Side-chain preferences of a nanobody against tubulin-specific chaperone A

The starting design is a 121-residue nanobody modelled against a helical surface of tubulin-specific chaperone A from spiders (Araneoidea).

Target sequence: MVYCCKIDEITRITKEVYYYEKEVVREKQRLEKLKNEGKDEYVLKNQEEVIRESARMVPYCMNELQAAYTELKALLESESNLSETEEYQTSTTILKDAGALLAQ

Starting nanobody: EVQLVESGGGVVQPGGSLRLSCAASGFTLSNSAVYWYRQAAGIERELIARIYRGGITFYVDSVKGRFTISRDNSENTMYLQMNSLRAEDTGLYYCAAVDPDMDEPGGAEYWGQGTLVTVSS

Predicted complex (target, then binder):
């Protein structure tokens, strides 16, 4: 059951990274829309602030992902037997995907 | 089946304080990003504060230092403490929650009915 909790955690954090990356893109598009609508400097500056703060969530989630990745990797290395092959294989797949995201 | 209910609005003088509540049912707030919006008459809703999973918070400059967002996971409730209120803070205040797992354009958002805050001298 240790693997299940860590798998769930990494899966959740991975979805959050994608969500916040998409949110940053959407908020940047909103800024361009506001510029095209001729909104005043107040509105534009406020939207730039929203973009910056939303963008900070990406590295925050990446740091959490790195920690969870390291922990699961250590678990797999310390339990190299294959007695729990399904969970082990799932964990290996999850690590590969998370490692790719961490390397970008 | 998902429901957000705001409360705590009212009439206060400039410089006063209010605490808004947002109670959730049908989902767990601790796993969601939760936001406060406000809407003044004749203006579109504007984001003013967010609280993310893990307690990370964000505020727009116009409320920074005056408003504090917090969450009580045991009560599945989010709060907005509003201090040093100004006339321009008058409006209808909404809480919203976003499920980042939803795969749809614009995301899945759940909204409360709003609670009215009036700051008048």

Every structure and binding outcome here is predicted, not measured. Numbering is sequential along each chain, not an antibody scheme.

CDR2 supplies much of the interface. Its Arg50 forms a salt bridge with target Glu23, and Arg53 with target Glu16 and Glu64. Tyr52 lies against target Tyr20 and Met57, Ile56 against target Tyr60, and Phe58 against target Glu53. Tyr35 in CDR1 and Val98 in CDR3 both meet target Tyr19, while framework Leu47 and Asp61 reach target Val50 and Glu49.

All substitutions are in the nanobody. Each design is compared with the parent sequence, meaning the best one so far, and substitutions carry forward only where stated.

1. Glycine 106 to aspartate changes a CDR3 position with no steady target contact. The design ranks higher and becomes the parent sequence. Asp106 only grazes target Tyr19, so the benefit may be indirect: binder Tyr52 gains a hydrogen bond to target Glu64, and binder Pro100 settles against target Glu16.

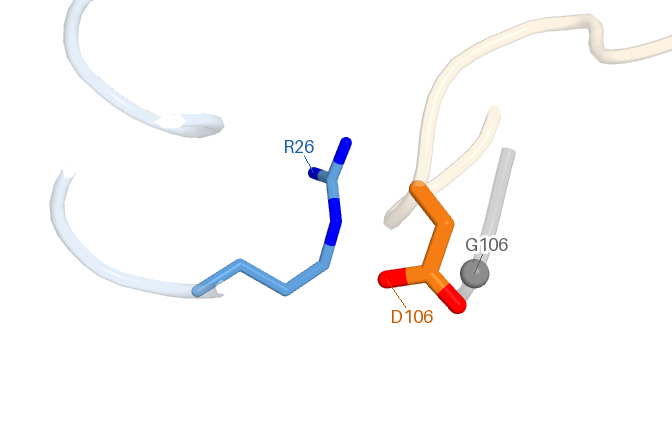
Glycine 106 to aspartate, with the old residue in gray, the new side chain in orange and target Arg26 in blue. In every panel, a dashed line is a polar contact in that particular model; only those that persist from model to model count as bonds in the text.

2. Phenylalanine 58 to lysine comes with glutamate 109 to valine. Phe58 rests on target Glu53, while Glu109 in CDR3 hydrogen-bonds to target Tyr19 and pairs with target Arg26. Together they are predicted to be very damaging. No reliable binding arrangement emerges, and losing either the ring or the salt bridge could be responsible.

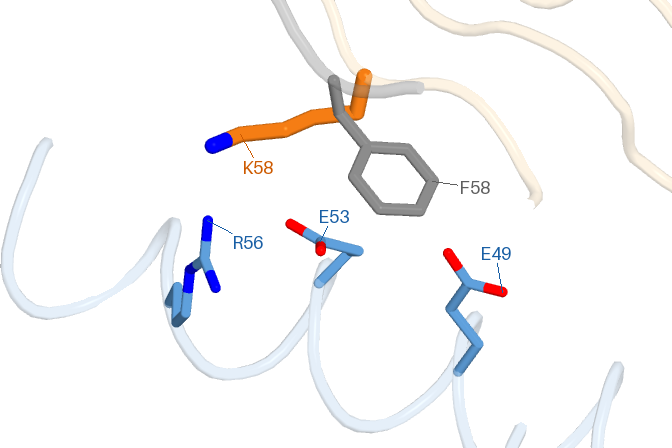
Phenylalanine 58 to lysine, with target Glu49, Glu53 and Arg56.

3. Alanine 33 to tryptophan and proline 100 to glutamine alter a CDR1 residue that brushes target Tyr20 and a CDR3 residue lying against target Glu16. This design ranks far lower. The nanobody cannot be placed with confidence; tryptophan may be too bulky, or the loop may need proline's rigidity.

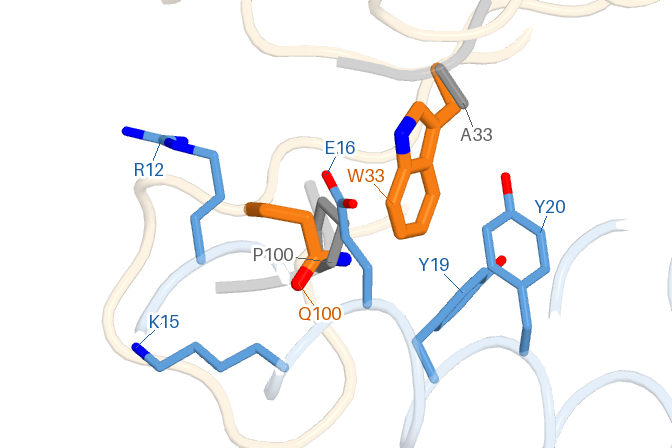
Proline 100 to glutamine and alanine 33 to tryptophan, with target Lys15, Glu16 and Tyr20.

4. Tyrosine 52 to histidine and isoleucine 56 to leucine both fall in CDR2. Tyr52 hydrogen-bonds to the target's Glu16 and Glu64 and contacts its Tyr20, Met57, Tyr60 and Cys61; Ile56 touches target Tyr60. The design strongly outperforms in silico, and both substitutions carry forward. His52 keeps most of the packing and now hydrogen-bonds to target Tyr20, while Leu56 adds target Met57. The smaller ring may let the surfaces fit more closely, since binder Tyr35 and Arg50 also gain packing.

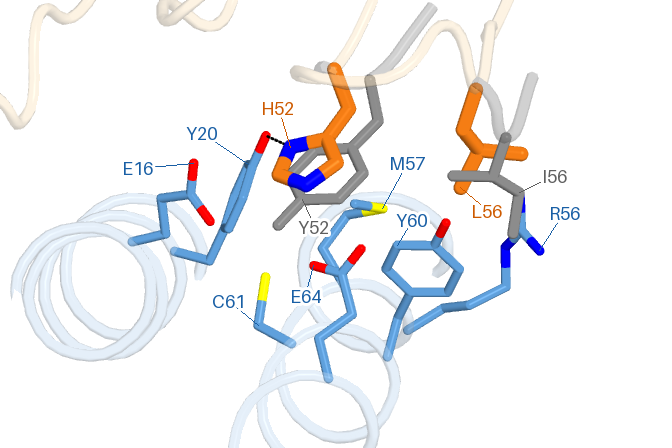
Tyrosine 52 to histidine and isoleucine 56 to leucine, with target Glu16, Tyr20, Met57 and Tyr60.

5. Arginine 50 to tyrosine is paired with valine 98 to phenylalanine. Arg50 lies against target Tyr20 and bridges target Glu23 and Glu53, and Val98 contacts target Tyr19. The pair is expected to hurt. Tyr50 reaches the target's Met57 and Glu53 backbone, and Phe98 stays on target Tyr19. The lost salt bridges are a plausible cause, though neither substitution is isolated.

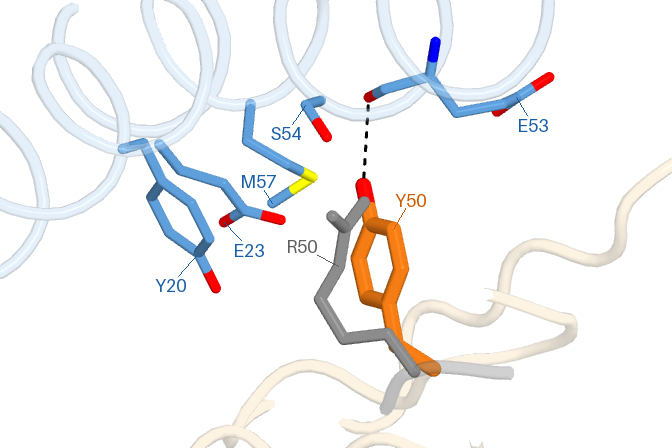
Arginine 50 to tyrosine, with target Tyr20, Glu23, Glu53 and Met57.

6. Arginine 53 to lysine changes the residue that bridges target Glu16 and Glu64 while lying alongside target Arg12. The substitution is predicted to be very harmful. Lys53 makes neither salt bridge but remains near the positive target Arg12. Charge alone seems insufficient: arginine's longer reach and broad guanidinium group probably let it engage both glutamates.

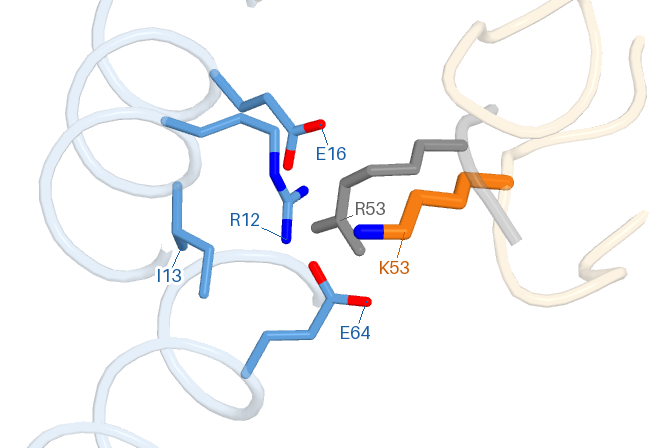
Arginine 53 to lysine, with target Arg12, Glu16 and Glu64.

7. Tyrosine 35 to arginine replaces a side chain that both packs against and hydrogen-bonds to target Tyr19 and Glu23. The design ranks lower. Arg35 holds on to target Tyr19 and forms a salt bridge with target Glu23, but binder Arg50 and His52 each lose some packing. The new charge pair may not repay the disturbance to its neighbours.

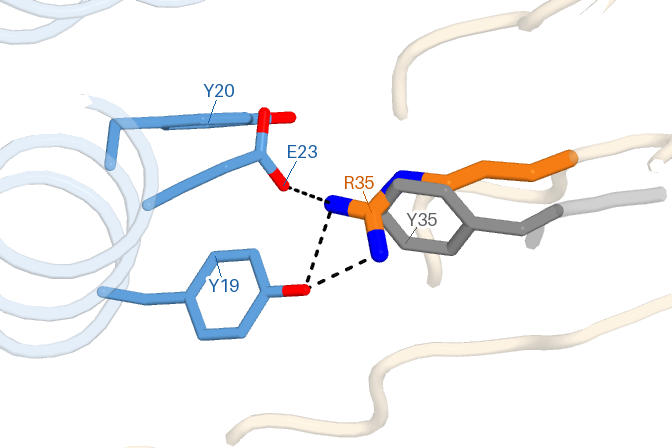
Tyrosine 35 to arginine, with target Tyr19, Tyr20 and Glu23.

8. Arginine 50 to isoleucine accompanies aspartate 103 to glutamate. Arg50 pairs with target Glu23 and Glu53, whereas Asp103 in CDR3 only skims target Lys15. In silico, the design underperforms badly. It yields no dependable complex to inspect, but removing a positive charge from between two acids is a reasonable suspect.

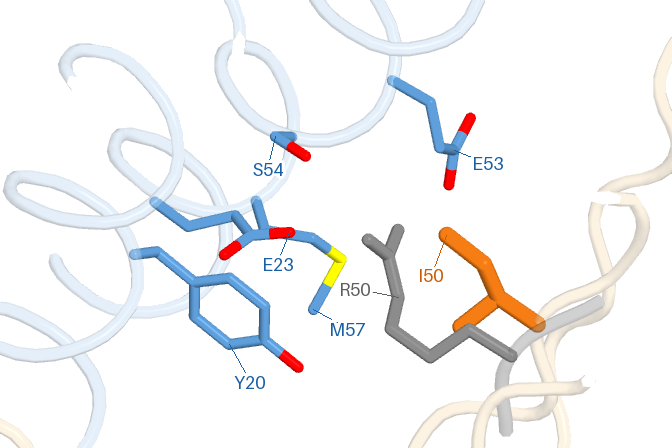
Arginine 50 to isoleucine, with target Tyr20, Glu23 and Glu53.

9. Arginine 50 to lysine and tyrosine 59 to asparagine change that same bridging residue and a CDR2 residue in faint contact with target Glu49. The result ranks far below the parent sequence. Its placement on the target is uncertain. Lysine may be a poor stand-in for arginine, or Tyr59 may support the nanobody's own structure.

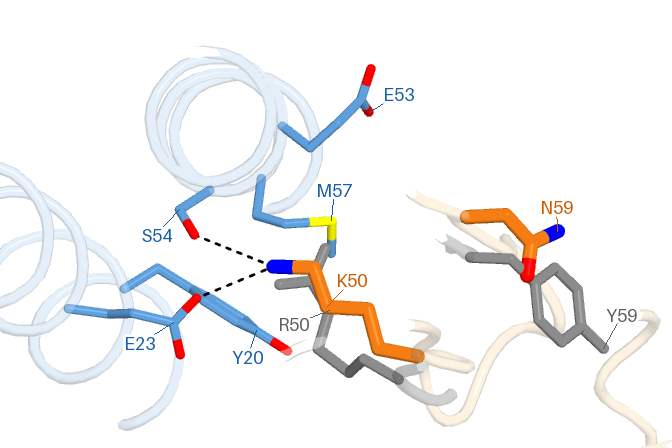
Arginine 50 to lysine and tyrosine 59 to asparagine, with target Glu23 and Glu53.

10. Histidine 52 to tyrosine restores the earlier ring while keeping Leu56. His52 sits among the target's Glu16, Tyr20, Met57 and Tyr60. The reversal is predicted to be highly damaging. Tyr52 lacks the hydrogen bond to target Tyr20, and binder Tyr35 loses packing. This isolates histidine's value in this background, probably a matter of size and hydrogen-bond geometry.

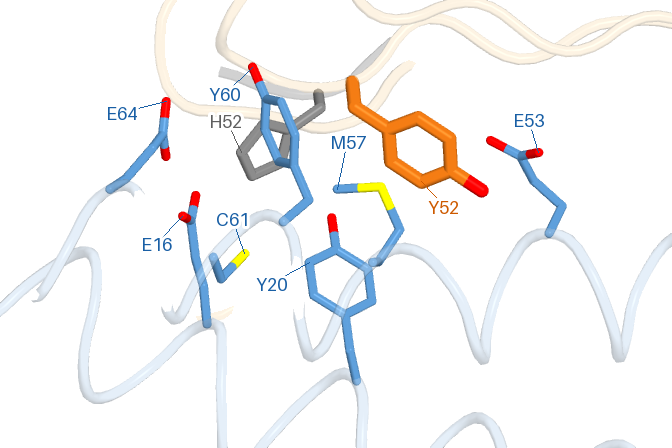
Histidine 52 to tyrosine, with target Glu16, Tyr20, Glu53 and Met57.

11. Alanine 33 to isoleucine and valine 98 to methionine enlarge two residues, the first hardly reaching target Tyr20 and the second resting on target Tyr19. The combination is predicted to be advantageous and becomes the parent sequence. Ile33 now packs against target Tyr20, Met98 keeps target Tyr19, and both reach target Glu16. They likely fill spare room along the helix, though their shares are unclear.

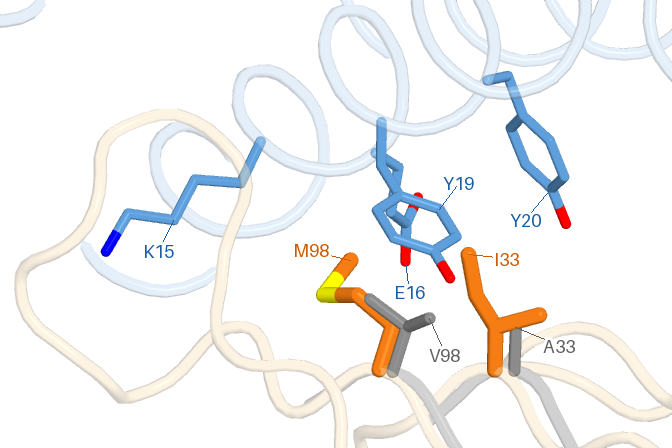
Valine 98 to methionine and alanine 33 to isoleucine, with target Glu16, Tyr19 and Tyr20.

12. Methionine 98 to asparagine comes with glutamate 104 to aspartate. Met98 covers target Glu16 and Tyr19, and Glu104 makes a backbone hydrogen bond to target Lys15. These substitutions are expected to hurt considerably. Asn98 retains only target Tyr19, and Asp104 has no lasting contact. Shortening both side chains may loosen CDR3 from the helix.

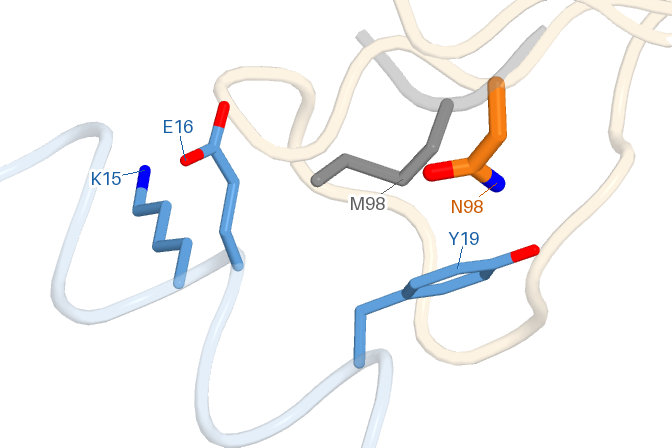
Methionine 98 to asparagine, with target Lys15, Glu16 and Tyr19.

13. Methionine 98 to valine and aspartate 106 to glycine restore two starting residues. Met98 touches target Glu16 and Tyr19, while Asp106 by now lies against target Tyr18 and Tyr19 and pairs with target Lys22. The design underperforms in silico. Val98 falls short of target Glu16, and Gly106 makes only glancing contacts, so lost packing and the missing salt bridge may both contribute.

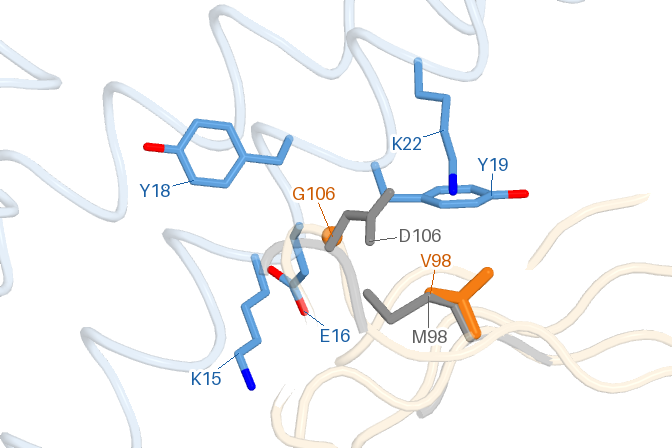
Aspartate 106 to glycine and methionine 98 to valine, with target Glu16, Tyr18, Tyr19 and Lys22.

14. Asparagine 31 to arginine and isoleucine 33 to alanine alter CDR1, where Asn31 contacts target Arg12 and Ile33 contacts target Glu16 and Tyr20. This design ranks much lower. Arg31 puts a positive charge beside target Arg12, which loses its salt bridge to binder Asp101, and Ala33 scarcely reaches target Tyr20. Repulsion and an unfilled gap are both plausible causes.

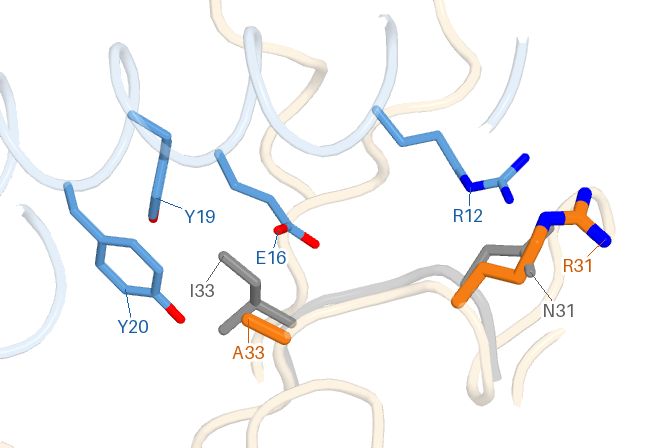
Asparagine 31 to arginine and isoleucine 33 to alanine, with target Arg12, Glu16 and Tyr20.

15. Phenylalanine 58 to leucine joins aspartate 106 to glutamate. Phe58 spans target Glu49 and Glu53, and Asp106 meets target Tyr18, Tyr19 and Lys22. The pair is predicted to be harmful. Leu58 keeps only target Glu53, and Glu106 keeps the salt bridge without the tyrosine contacts. Shape apparently matters even when chemical class is preserved.

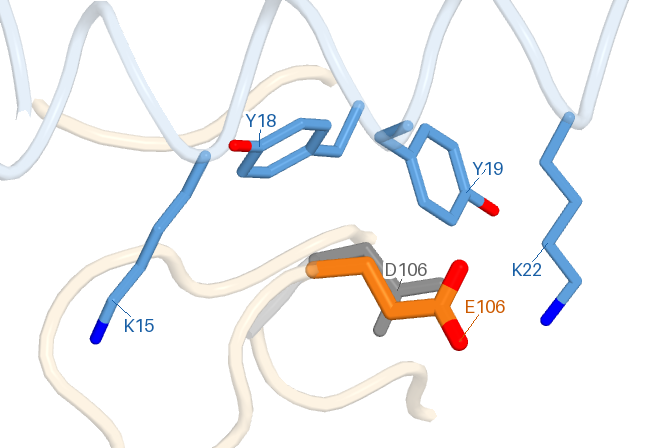
Aspartate 106 to glutamate, with target Tyr18, Tyr19 and Lys22.

16. Arginine 53 to tyrosine and aspartate 103 to leucine replace the partner of target Glu16 and Glu64 and a residue just brushing target Lys15. The design falls far lower in rank. Tyr53 lies against target Arg12 and hydrogen-bonds to target Glu16, and Leu103 finds target Tyr19. These contacts probably cannot replace the salt bridges, consistent with design 6.

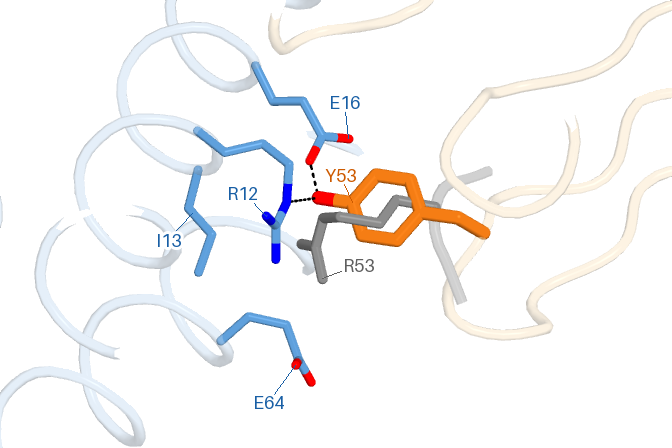
Arginine 53 to tyrosine, with target Arg12, Glu16 and Glu64.

17. Proline 105 to glutamate and aspartate 106 to glycine shift an acid one place along CDR3. Pro105 lightly touches target Lys15 and Tyr18; Asp106 engages target Tyr18, Tyr19 and Lys22. The shift is expected to hurt. Glu105 rests on target Tyr18 but does not take over the salt bridge, suggesting that the charge's position matters.

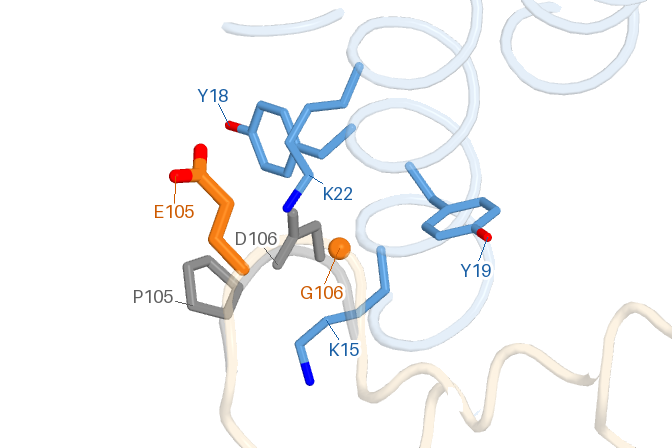
Aspartate 106 to glycine and proline 105 to glutamate, with target Tyr18, Tyr19 and Lys22.

18. Leucine 56 to serine comes with methionine 102 to serine. Leu56 lies on target Met57 and Tyr60, and Met102 makes a backbone hydrogen bond to target Lys15. The pair is predicted to be tolerated, ranking about level, and the parent sequence stays. Ser102 preserves the backbone bond, which needs no particular side chain. Ser56 gives up most of the packing, and the contacts do not explain why that costs so little.

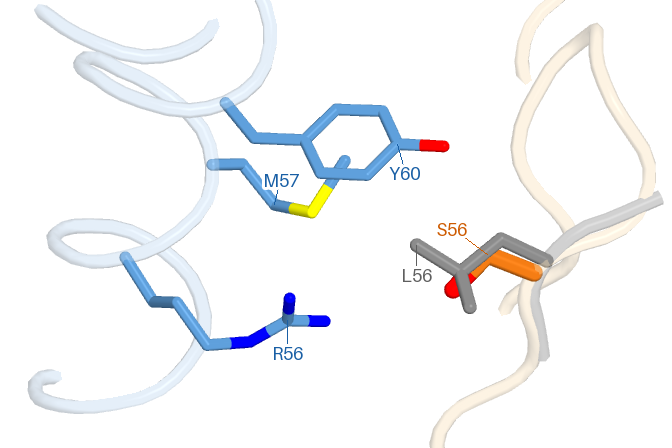
Leucine 56 to serine, with target Arg56, Met57 and Tyr60.

19. Phenylalanine 58 to leucine and methionine 98 to valine shrink the residues covering target Glu49 and Glu53, and target Glu16 and Tyr19, respectively. The design underperforms by a wide margin in silico. Leu58 loses target Glu49, Val98 loses target Glu16, and binder Arg50 loses its salt bridge with target Glu53. Thinning two separate patches may unsettle the interface between them.

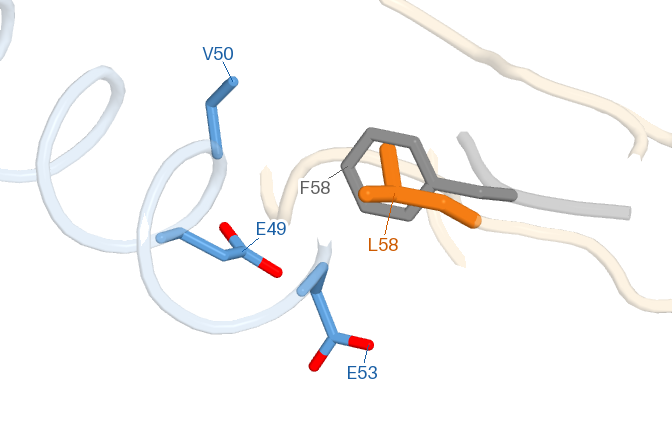
Phenylalanine 58 to leucine, with target Glu49, Val50 and Glu53.

The best overall is design 11, which ranks far higher than the start and has a confidently predicted interface. It carries alanine 33 to isoleucine, tyrosine 52 to histidine, isoleucine 56 to leucine, valine 98 to methionine and glycine 106 to aspartate.

Final nanobody: EVQLVESGGGVVQPGGSLRLSCAASGFTLSNSIVYWYRQAAGIERELIARIHRGGLTFYVDSVKGRFTISRDNSENTMYLQMNSLRAEDTGLYYCAAMDPDMDEPDGAEYWGQGTLVTVSS

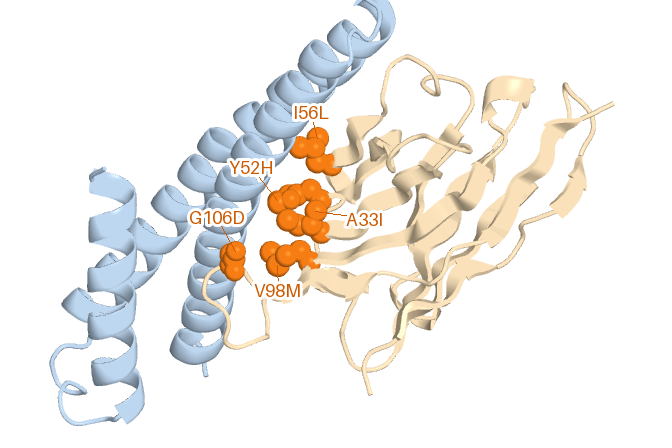
The whole final complex, with the target pale blue, the nanobody pale orange and side chains that differ from the start as orange spheres.

The predictions favor a binder that meets the target's acidic patches with arginines in CDR2: Arg53 for target Glu16 and Glu64, and Arg50 near target Glu23 and Glu53. Beside them, they favor a compact His52 that hydrogen-bonds to target Tyr20, and Tyr35 against target Tyr19 and Glu23. Single substitutions support binder positions 35, 52 and 53, while the case for Arg50 rests on paired ones.

Paired substitutions also point to medium-sized hydrophobic residues at binder positions 33 and 98, over target Glu16, Tyr19 and Tyr20, and to an aromatic ring at 58. In CDR3, acids suit the target's basic residues: Asp101, Asp106 and Glu109 pair with target Arg12, Lys22 and Arg26, while backbone hydrogen bonds hold target Lys15. Binder positions 56 and 102 look more forgiving.

The predictions argue against replacing either arginine, even with lysine, against returning to tyrosine at 52, and against trimming the packing residues at 33, 58 and 98. Arginine at 35 is disfavored too, as are, less certainly, tryptophan at 33 and extra positive charge beside target Arg12.